Engineer: A histidine on one of the target's helices lies among several side chains of our nanobody. The target is a bacterial zinc ribbon domain-containing protein.

Its sequence: MGMSYEAICNDCGAKFTANEGGGFVFHLLHCDRCGAERAISFKEIGEPHLRYIKGLGVPYSGMTAEHDRHIQETYPGDPMDRDEYEAAVEQLCGQCECGGAYRFNAPPRCPECRSANLRKDPAARRICYD

The starting nanobody, our first template: QVQLQESGGGLVQPGGSLRLSCAASGSFSGPILMGWYRQTPGNQRELVATIAYGLYPVYADSLKGRFTISRENAENTVYLQMNSLKPEDTAIYYCKYGVMLGPNRPGEYWGQGTQVTVSS

Modelled complex:
Amino acid sequence: MGMSYEAICNDCGAKFTANEGGGFVFHLLHCDRCGAERAISFKEIGEPHLRYIKGLGVPYSGMTAEHDRHIQETYPGDPMDRDEYEAAVEQLCGQCECGGAYRFNAPPRCPECRSANLRKDPAARRICYD
Amino acid sequence: QVQLQESGGGLVQPGGSLRLSCAASGSFSGPILMGWYRQTPGNQRELVATIAYGLYPVYADSLKGRFTISRENAENTVYLQMNSLKPEDTAIYYCKYGVMLGPNRPGEYWGQGTQVTVSS
Repeated sequence: MGMSYEAICNDCGAKFTANEGGGFVFHLLHCDRCGAERAISFKEIGEPHLRYIKGLGVPYSGMTAEHDRHIQETYPGDPMDRDEYEAAVEQLCGQCECGGAYRFNAPPRCPECRSANLRKDPAARRICYD
Repeated sequence: QVQLQESGGGLVQPGGSLRLSCAASGSFSGPILMGWYRQTPGNQRELVATIAYGLYPVYADSLKGRFTISRENAENTVYLQMNSLKPEDTAIYYCKYGVMLGPNRPGEYWGQGTQVTVSS
């Protein structure tokens, strides 16, 4: 479940919209250098996502429980654990235009100064997204 | 609101083919799950075929490769191609969409159903 919020850079004062977390059909990664966002859909990921579901041992979501169980029982590919899966996804995201790499654990960054030192604007509403 | 409209059902002879469609309209985040279920009198709905995550179809084992689910992303439409139909395929076929209506708010929607009758 993802969140969109207004951020204020503590280093330069810039205000901008930041997004954190993916949705039900995609992951959201950030460049580890400039903070640029990369959304990658489960469709674009492909077989690694199926292998990750197979390795979970529980449904990915309640809505897809029957579908996921069938994958876990019958899909012939080898399961992936979380570390293998995240590495595969990061590789599929490719390189950022700035030369950095997209990472699951990279934070949003200020678009003006690239600082990760951010605070949420207390006067602004947050928006959750899927 | 999400609204689903099935079409393509009808009467067909054994060995024949039908193609079911289900079009979704309304406001929602892209579908997580789309699929087809069927129901015969006196029984609960059973899975026929689903696509989740936009990529992997799942089928009930009893279909033996006779049915194919596919989707058309730009129009939020899911199809069920049914070939080599048998009398035991006679049922009301329902489409199902699983969507997100908002943060942590999943929604499941069903069509009104379309009758498929396979009879000599």

How do they meet?

Analyst: Every structure and binding effect here is computed, not measured. That histidine is target His67. It hydrogen-bonds to binder Thr50 and the backbone of Tyr56, with binder Leu33, Ala52 and Val58 around it. Nearby, CDR2's Tyr53 and Leu55 meet target Phe42. CDR1 and CDR3 share target Phe24 and Met63, and CDR3 also reaches the target's terminal Asp130.

Engineer: What does I51T+M100L do?

Analyst: The modelled interaction gets weaker. Binder position 51 only grazes target His67 either way, and Leu100 rests against target Phe24 and Asp130 as methionine does. These contacts don't explain the drop.

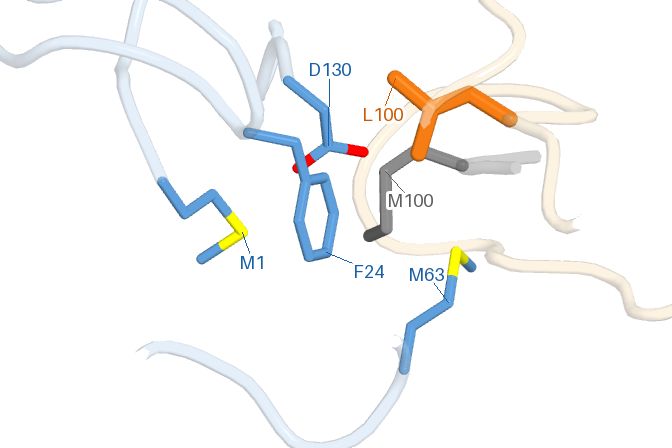
M100L near target Phe24 and Asp130, with the old side chain gray, the new one orange and target residues blue. The close-ups each come from a single predicted structure, whose polar contacts are dashed; the discussion ignores those that don't recur across predictions.

Engineer: And A52G+M100K?

Analyst: That mutant is far less likely to bind, by the model, and has no reliable placement. Glycine removes the methyl resting on target His67, while lysine brings a charge beside target Phe24. Either could cost nonpolar packing.

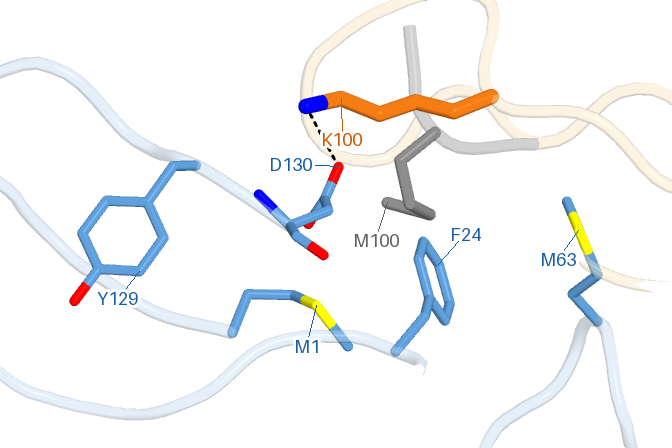
M100K with target Phe24, Tyr129 and Asp130.

Engineer: What about G98N in CDR3?

Analyst: It is inferior by the score. Asn98 presses against target Met63, which glycine only brushes, but binder Tyr37 and Leu47 lose target Glu66, and binder Tyr53 loses target Tyr60. The added bulk may shift the nanobody.

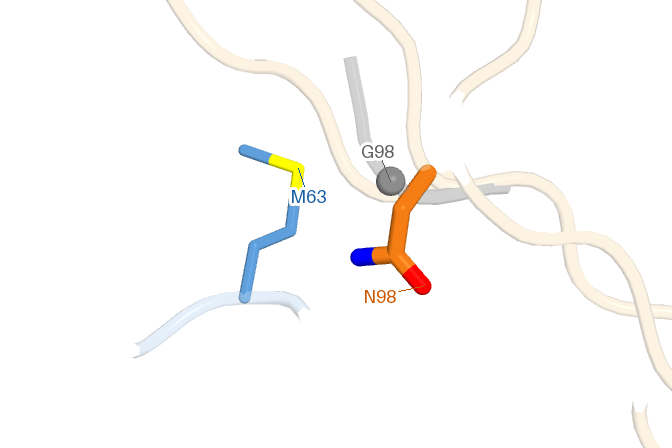
G98N beside target Met63.

Engineer: How does A52G+M100Q fare?

Analyst: The modelled interaction weakens, and the pose is uncertain. The methyl against target His67 is again missing, and glutamine offers target Phe24 a more polar neighbour than methionine. Their effects can't be separated.

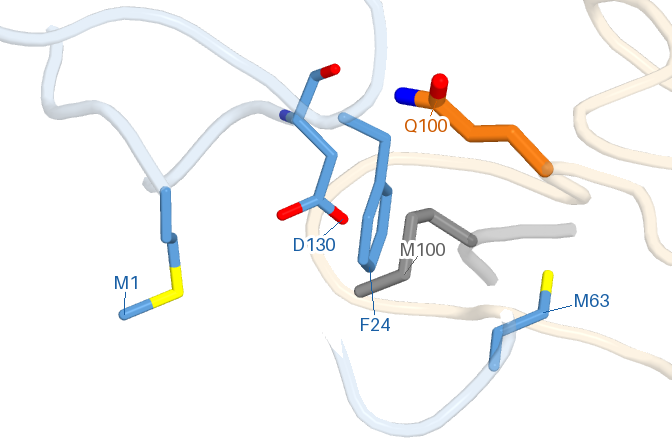
M100Q with target Phe24, Met63 and Asp130.

Engineer: What happens with Y53A?

Analyst: By the model, it is less likely to bind. In the template, Tyr53 lies against target Phe42, Ile53, Tyr60 and Thr64, and hydrogen-bonds to Thr64 and Asp68. Alanine lacks both ring and hydroxyl, which plausibly explains why no dependable pose emerges.

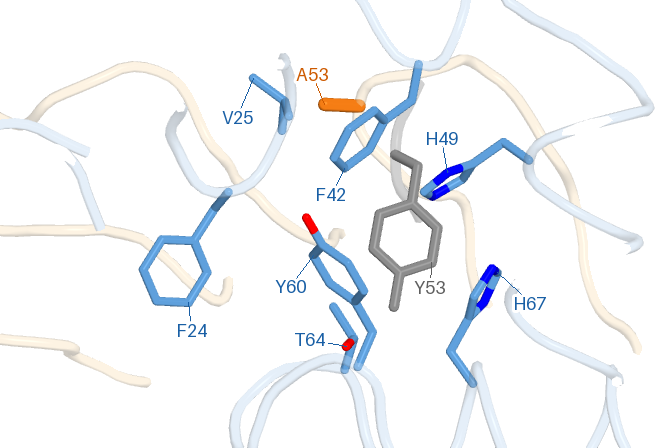
Y53A among target Phe42, Tyr60 and Thr64.

Engineer: And T50L+Y56F?

Analyst: It is far inferior by the score, with no trustworthy arrangement. Both mutations remove a hydroxyl. Leucine can't make a side-chain hydrogen bond to target His67, and phenylalanine alters the ring lying against target Leu50 and Tyr75. Either might be responsible.

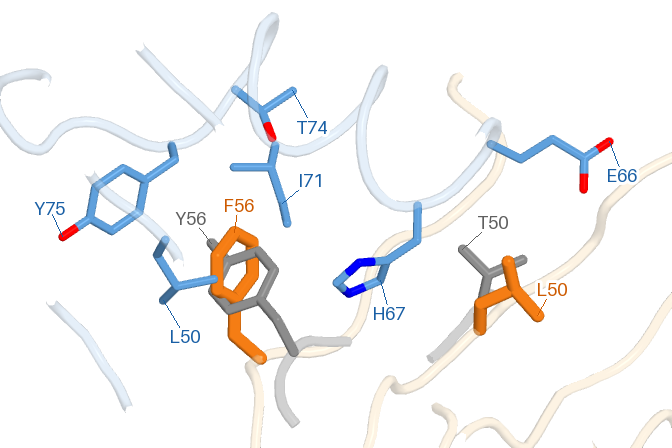
T50L+Y56F with target Leu50, His67 and Tyr75.

Engineer: What of Y56F+N104F?

Analyst: The modelled interaction gets much weaker. Binder Tyr56 loses its hydroxyl, and a bulky ring replaces binder Asn104, which touches target Met1. The mutant can't be placed with confidence, so the cause stays open.

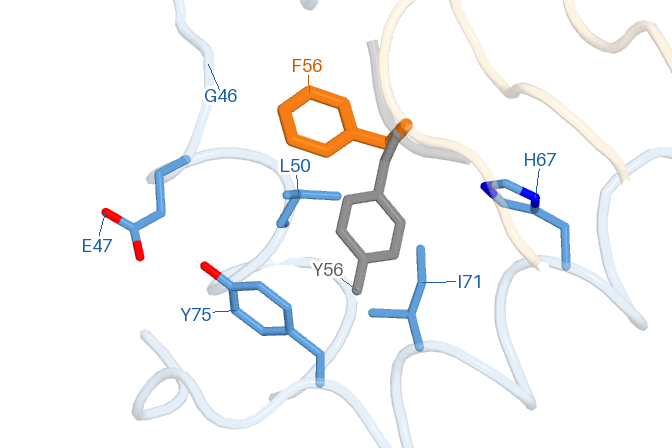
Y56F laid onto the template's pose, near target Leu50, Ile71 and Tyr75.

Engineer: How about K96R+E108R?

Analyst: Binding is much less likely, by the model, and the pose is unresolved. Both original residues only skim target Met63, so contacts explain little. Reversing the charge at binder position 108 might disturb the base of CDR3.

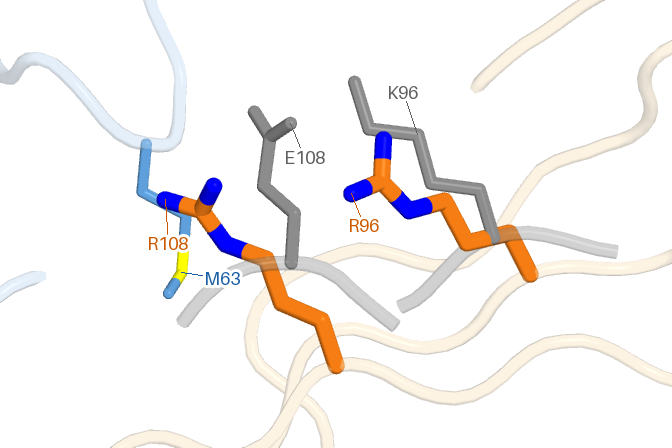
K96R+E108R with target Met63.

Engineer: What does G54R do in CDR2?

Analyst: By the score, it is inferior. Glycine hardly reaches target Lys43, whereas arginine meets target His49 and Leu50, hydrogen-bonds to His49 and forms a salt bridge with Asp68. However, binder Tyr53 trades target Ile53 and Tyr60 for Val25, and binder Leu47 loses target Glu66. Accommodating arginine seems to cost more than it earns.

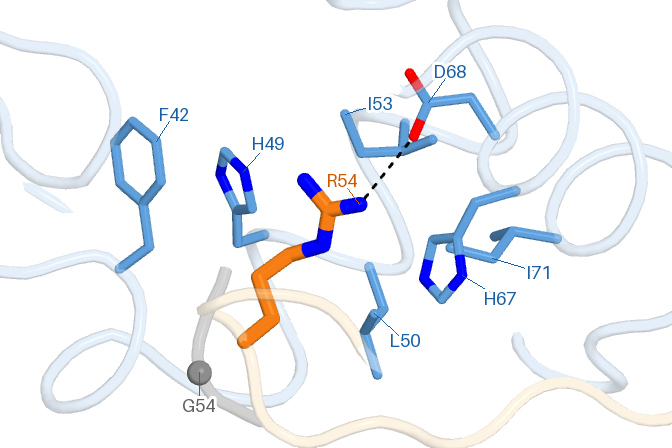
G54R among target His49, Leu50 and Asp68.

Engineer: And P106L?

Analyst: The modelled interaction is essentially unchanged. Leucine keeps proline's contact with target Met63 and adds Phe24, without evident benefit. The starting design remains the template.

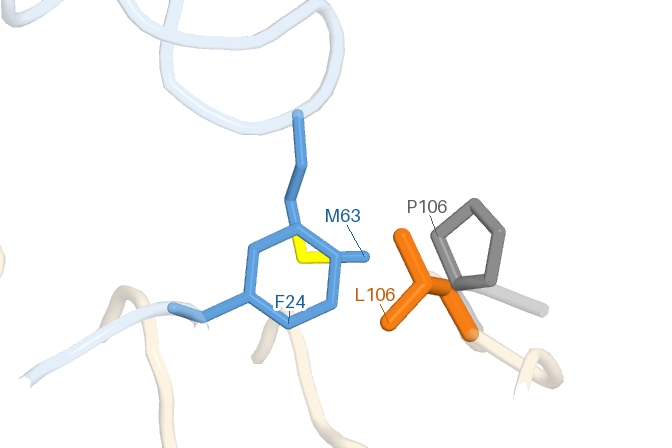
P106L beside target Phe24 and Met63.

Engineer: What comes of G98Y?

Analyst: This mutant is far inferior by the score and has no settled pose. Tyrosine probably crowds the space where glycine approaches target Met63. Asparagine's result also suggests there is little room.

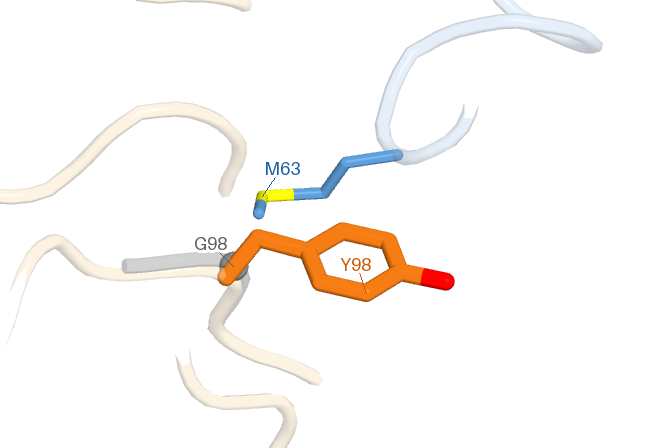
G98Y laid onto the template's pose, beside target Met63.

Engineer: How about G54E?

Analyst: The modelled interaction gets stronger, and this mutant becomes the template. Like glycine, Glu54 only grazes target Lys43, so packing doesn't explain the gain. Attraction between opposite charges is a reasonable inference, consistent with positive arginine doing worse here.

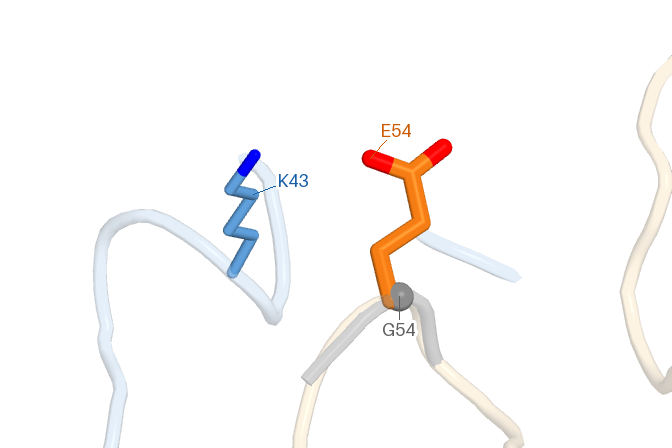
G54E beside target Lys43.

Engineer: And P31V+P106V?

Analyst: It is more likely to bind, by the model, so both mutations join Glu54 in the template. Val31 brushes target Val25, where proline has no steady contact. Val106 sits against target Phe24 and Met63, whereas proline in the preceding template only skims Met63. Binder Glu54 now forms a salt bridge with target Lys43, and binder Leu55 reaches target Gly46. Neither valine can take sole credit, particularly as leucine at 106 meets the same partners without a gain.

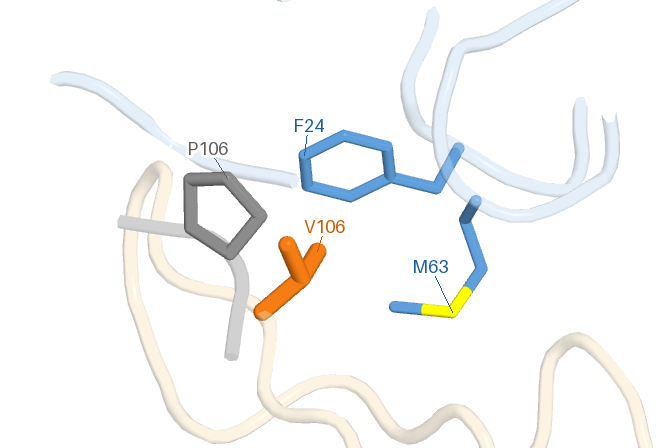
P106V with target Phe24 and Met63.

Engineer: What does P103R+N104G do?

Analyst: It is far superior by the score and becomes the template. Binder Pro103's packing against target Cys128 gives way to arginine's light touch on Cys128 and Asp130. Binder position 104 leaves target Met1, and the backbones of Gly104 and Gly102 now hydrogen-bond to target Asp130. Replacing rigid proline and adding flexible glycine may let the loop turn toward that acidic residue, with arginine's charge perhaps helping.

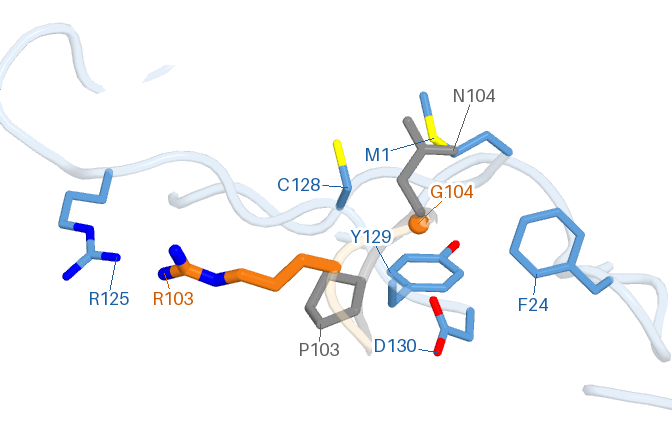
P103R+N104G with target Met1, Cys128 and Asp130.

Engineer: What about I32Y+Y56F?

Analyst: The modelled interaction weakens sharply, leaving no credible pose. Binder Ile32 fits against target Phe24 and Met63, where tyrosine may be too large, and binder Tyr56 lies on target Leu50, Ile71 and Tyr75. Every mutant carrying Y56F fares much worse, though it never appears alone.

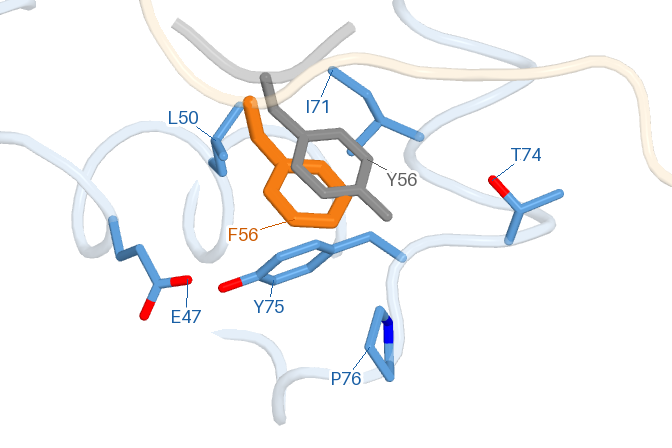
Y56F among target Leu50, Ile71 and Tyr75.

Engineer: And R103P+V106T?

Analyst: By the model, it is much less likely to bind. Pro103 regains packing against target Cys128, and Thr106 keeps valine's partners, target Phe24 and Met63. Elsewhere, binder Ser29 loses its hydrogen bond to target Asp130, while binder Tyr37 and Met100 lose packing against target Glu66 and Val25, respectively. A stiffer, less positive loop or a hydroxyl on a nonpolar patch could be responsible.

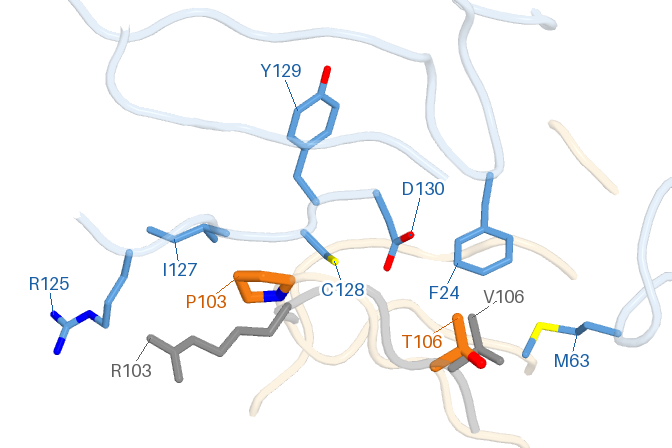
R103P+V106T with target Phe24, Met63, Cys128 and Asp130.

Engineer: Which design is best overall?

Analyst: The one carrying P31V+G54E+P103R+N104G+P106V. It is far superior to the start by the score, and its interface is confidently predicted.

Its sequence: QVQLQESGGGLVQPGGSLRLSCAASGSFSGVILMGWYRQTPGNQRELVATIAYELYPVYADSLKGRFTISRENAENTVYLQMNSLKPEDTAIYYCKYGVMLGRGRVGEYWGQGTQVTVSS

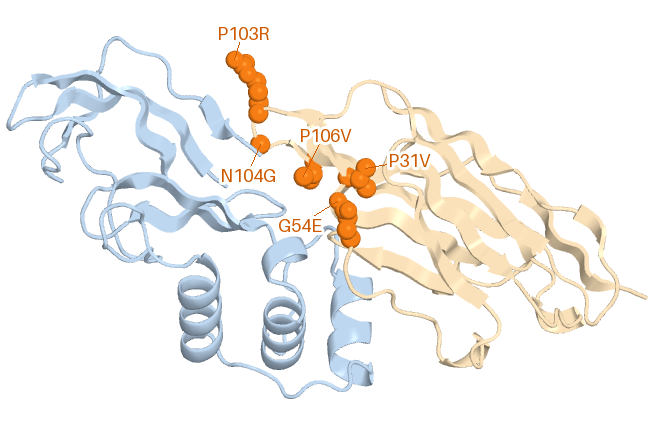
The final complex, with the target pale blue, the binder pale orange and side chains that differ from the start as orange spheres.

Engineer: So what does this target want from a binder?

Analyst: Around target His67, the predictions favor keeping the binder's hydrogen-bonding Thr50, small Ala52 and nonpolar Leu33 and Val58, with framework Tyr37 bonding to target Glu66. They favor a large aromatic at binder position 53, probably tyrosine at 56, and an acid at 54 facing target Lys43.

Across target Phe24, Val25 and Met63, they favor nonpolar, nonaromatic side chains: binder Ile32, Met100 and Val106. At target Asp130, they favor backbone hydrogen bonds from a CDR3 carrying Arg103 and Gly104 together.

On the binder, they argue against bulk at 98, arginine at 54 and truncating Tyr53. More tentatively, since the evidence comes from paired mutations, they disfavor Phe56 and polar residues at 100 or 106. Added contacts alone don't ensure stronger predicted binding, especially when existing ones are displaced.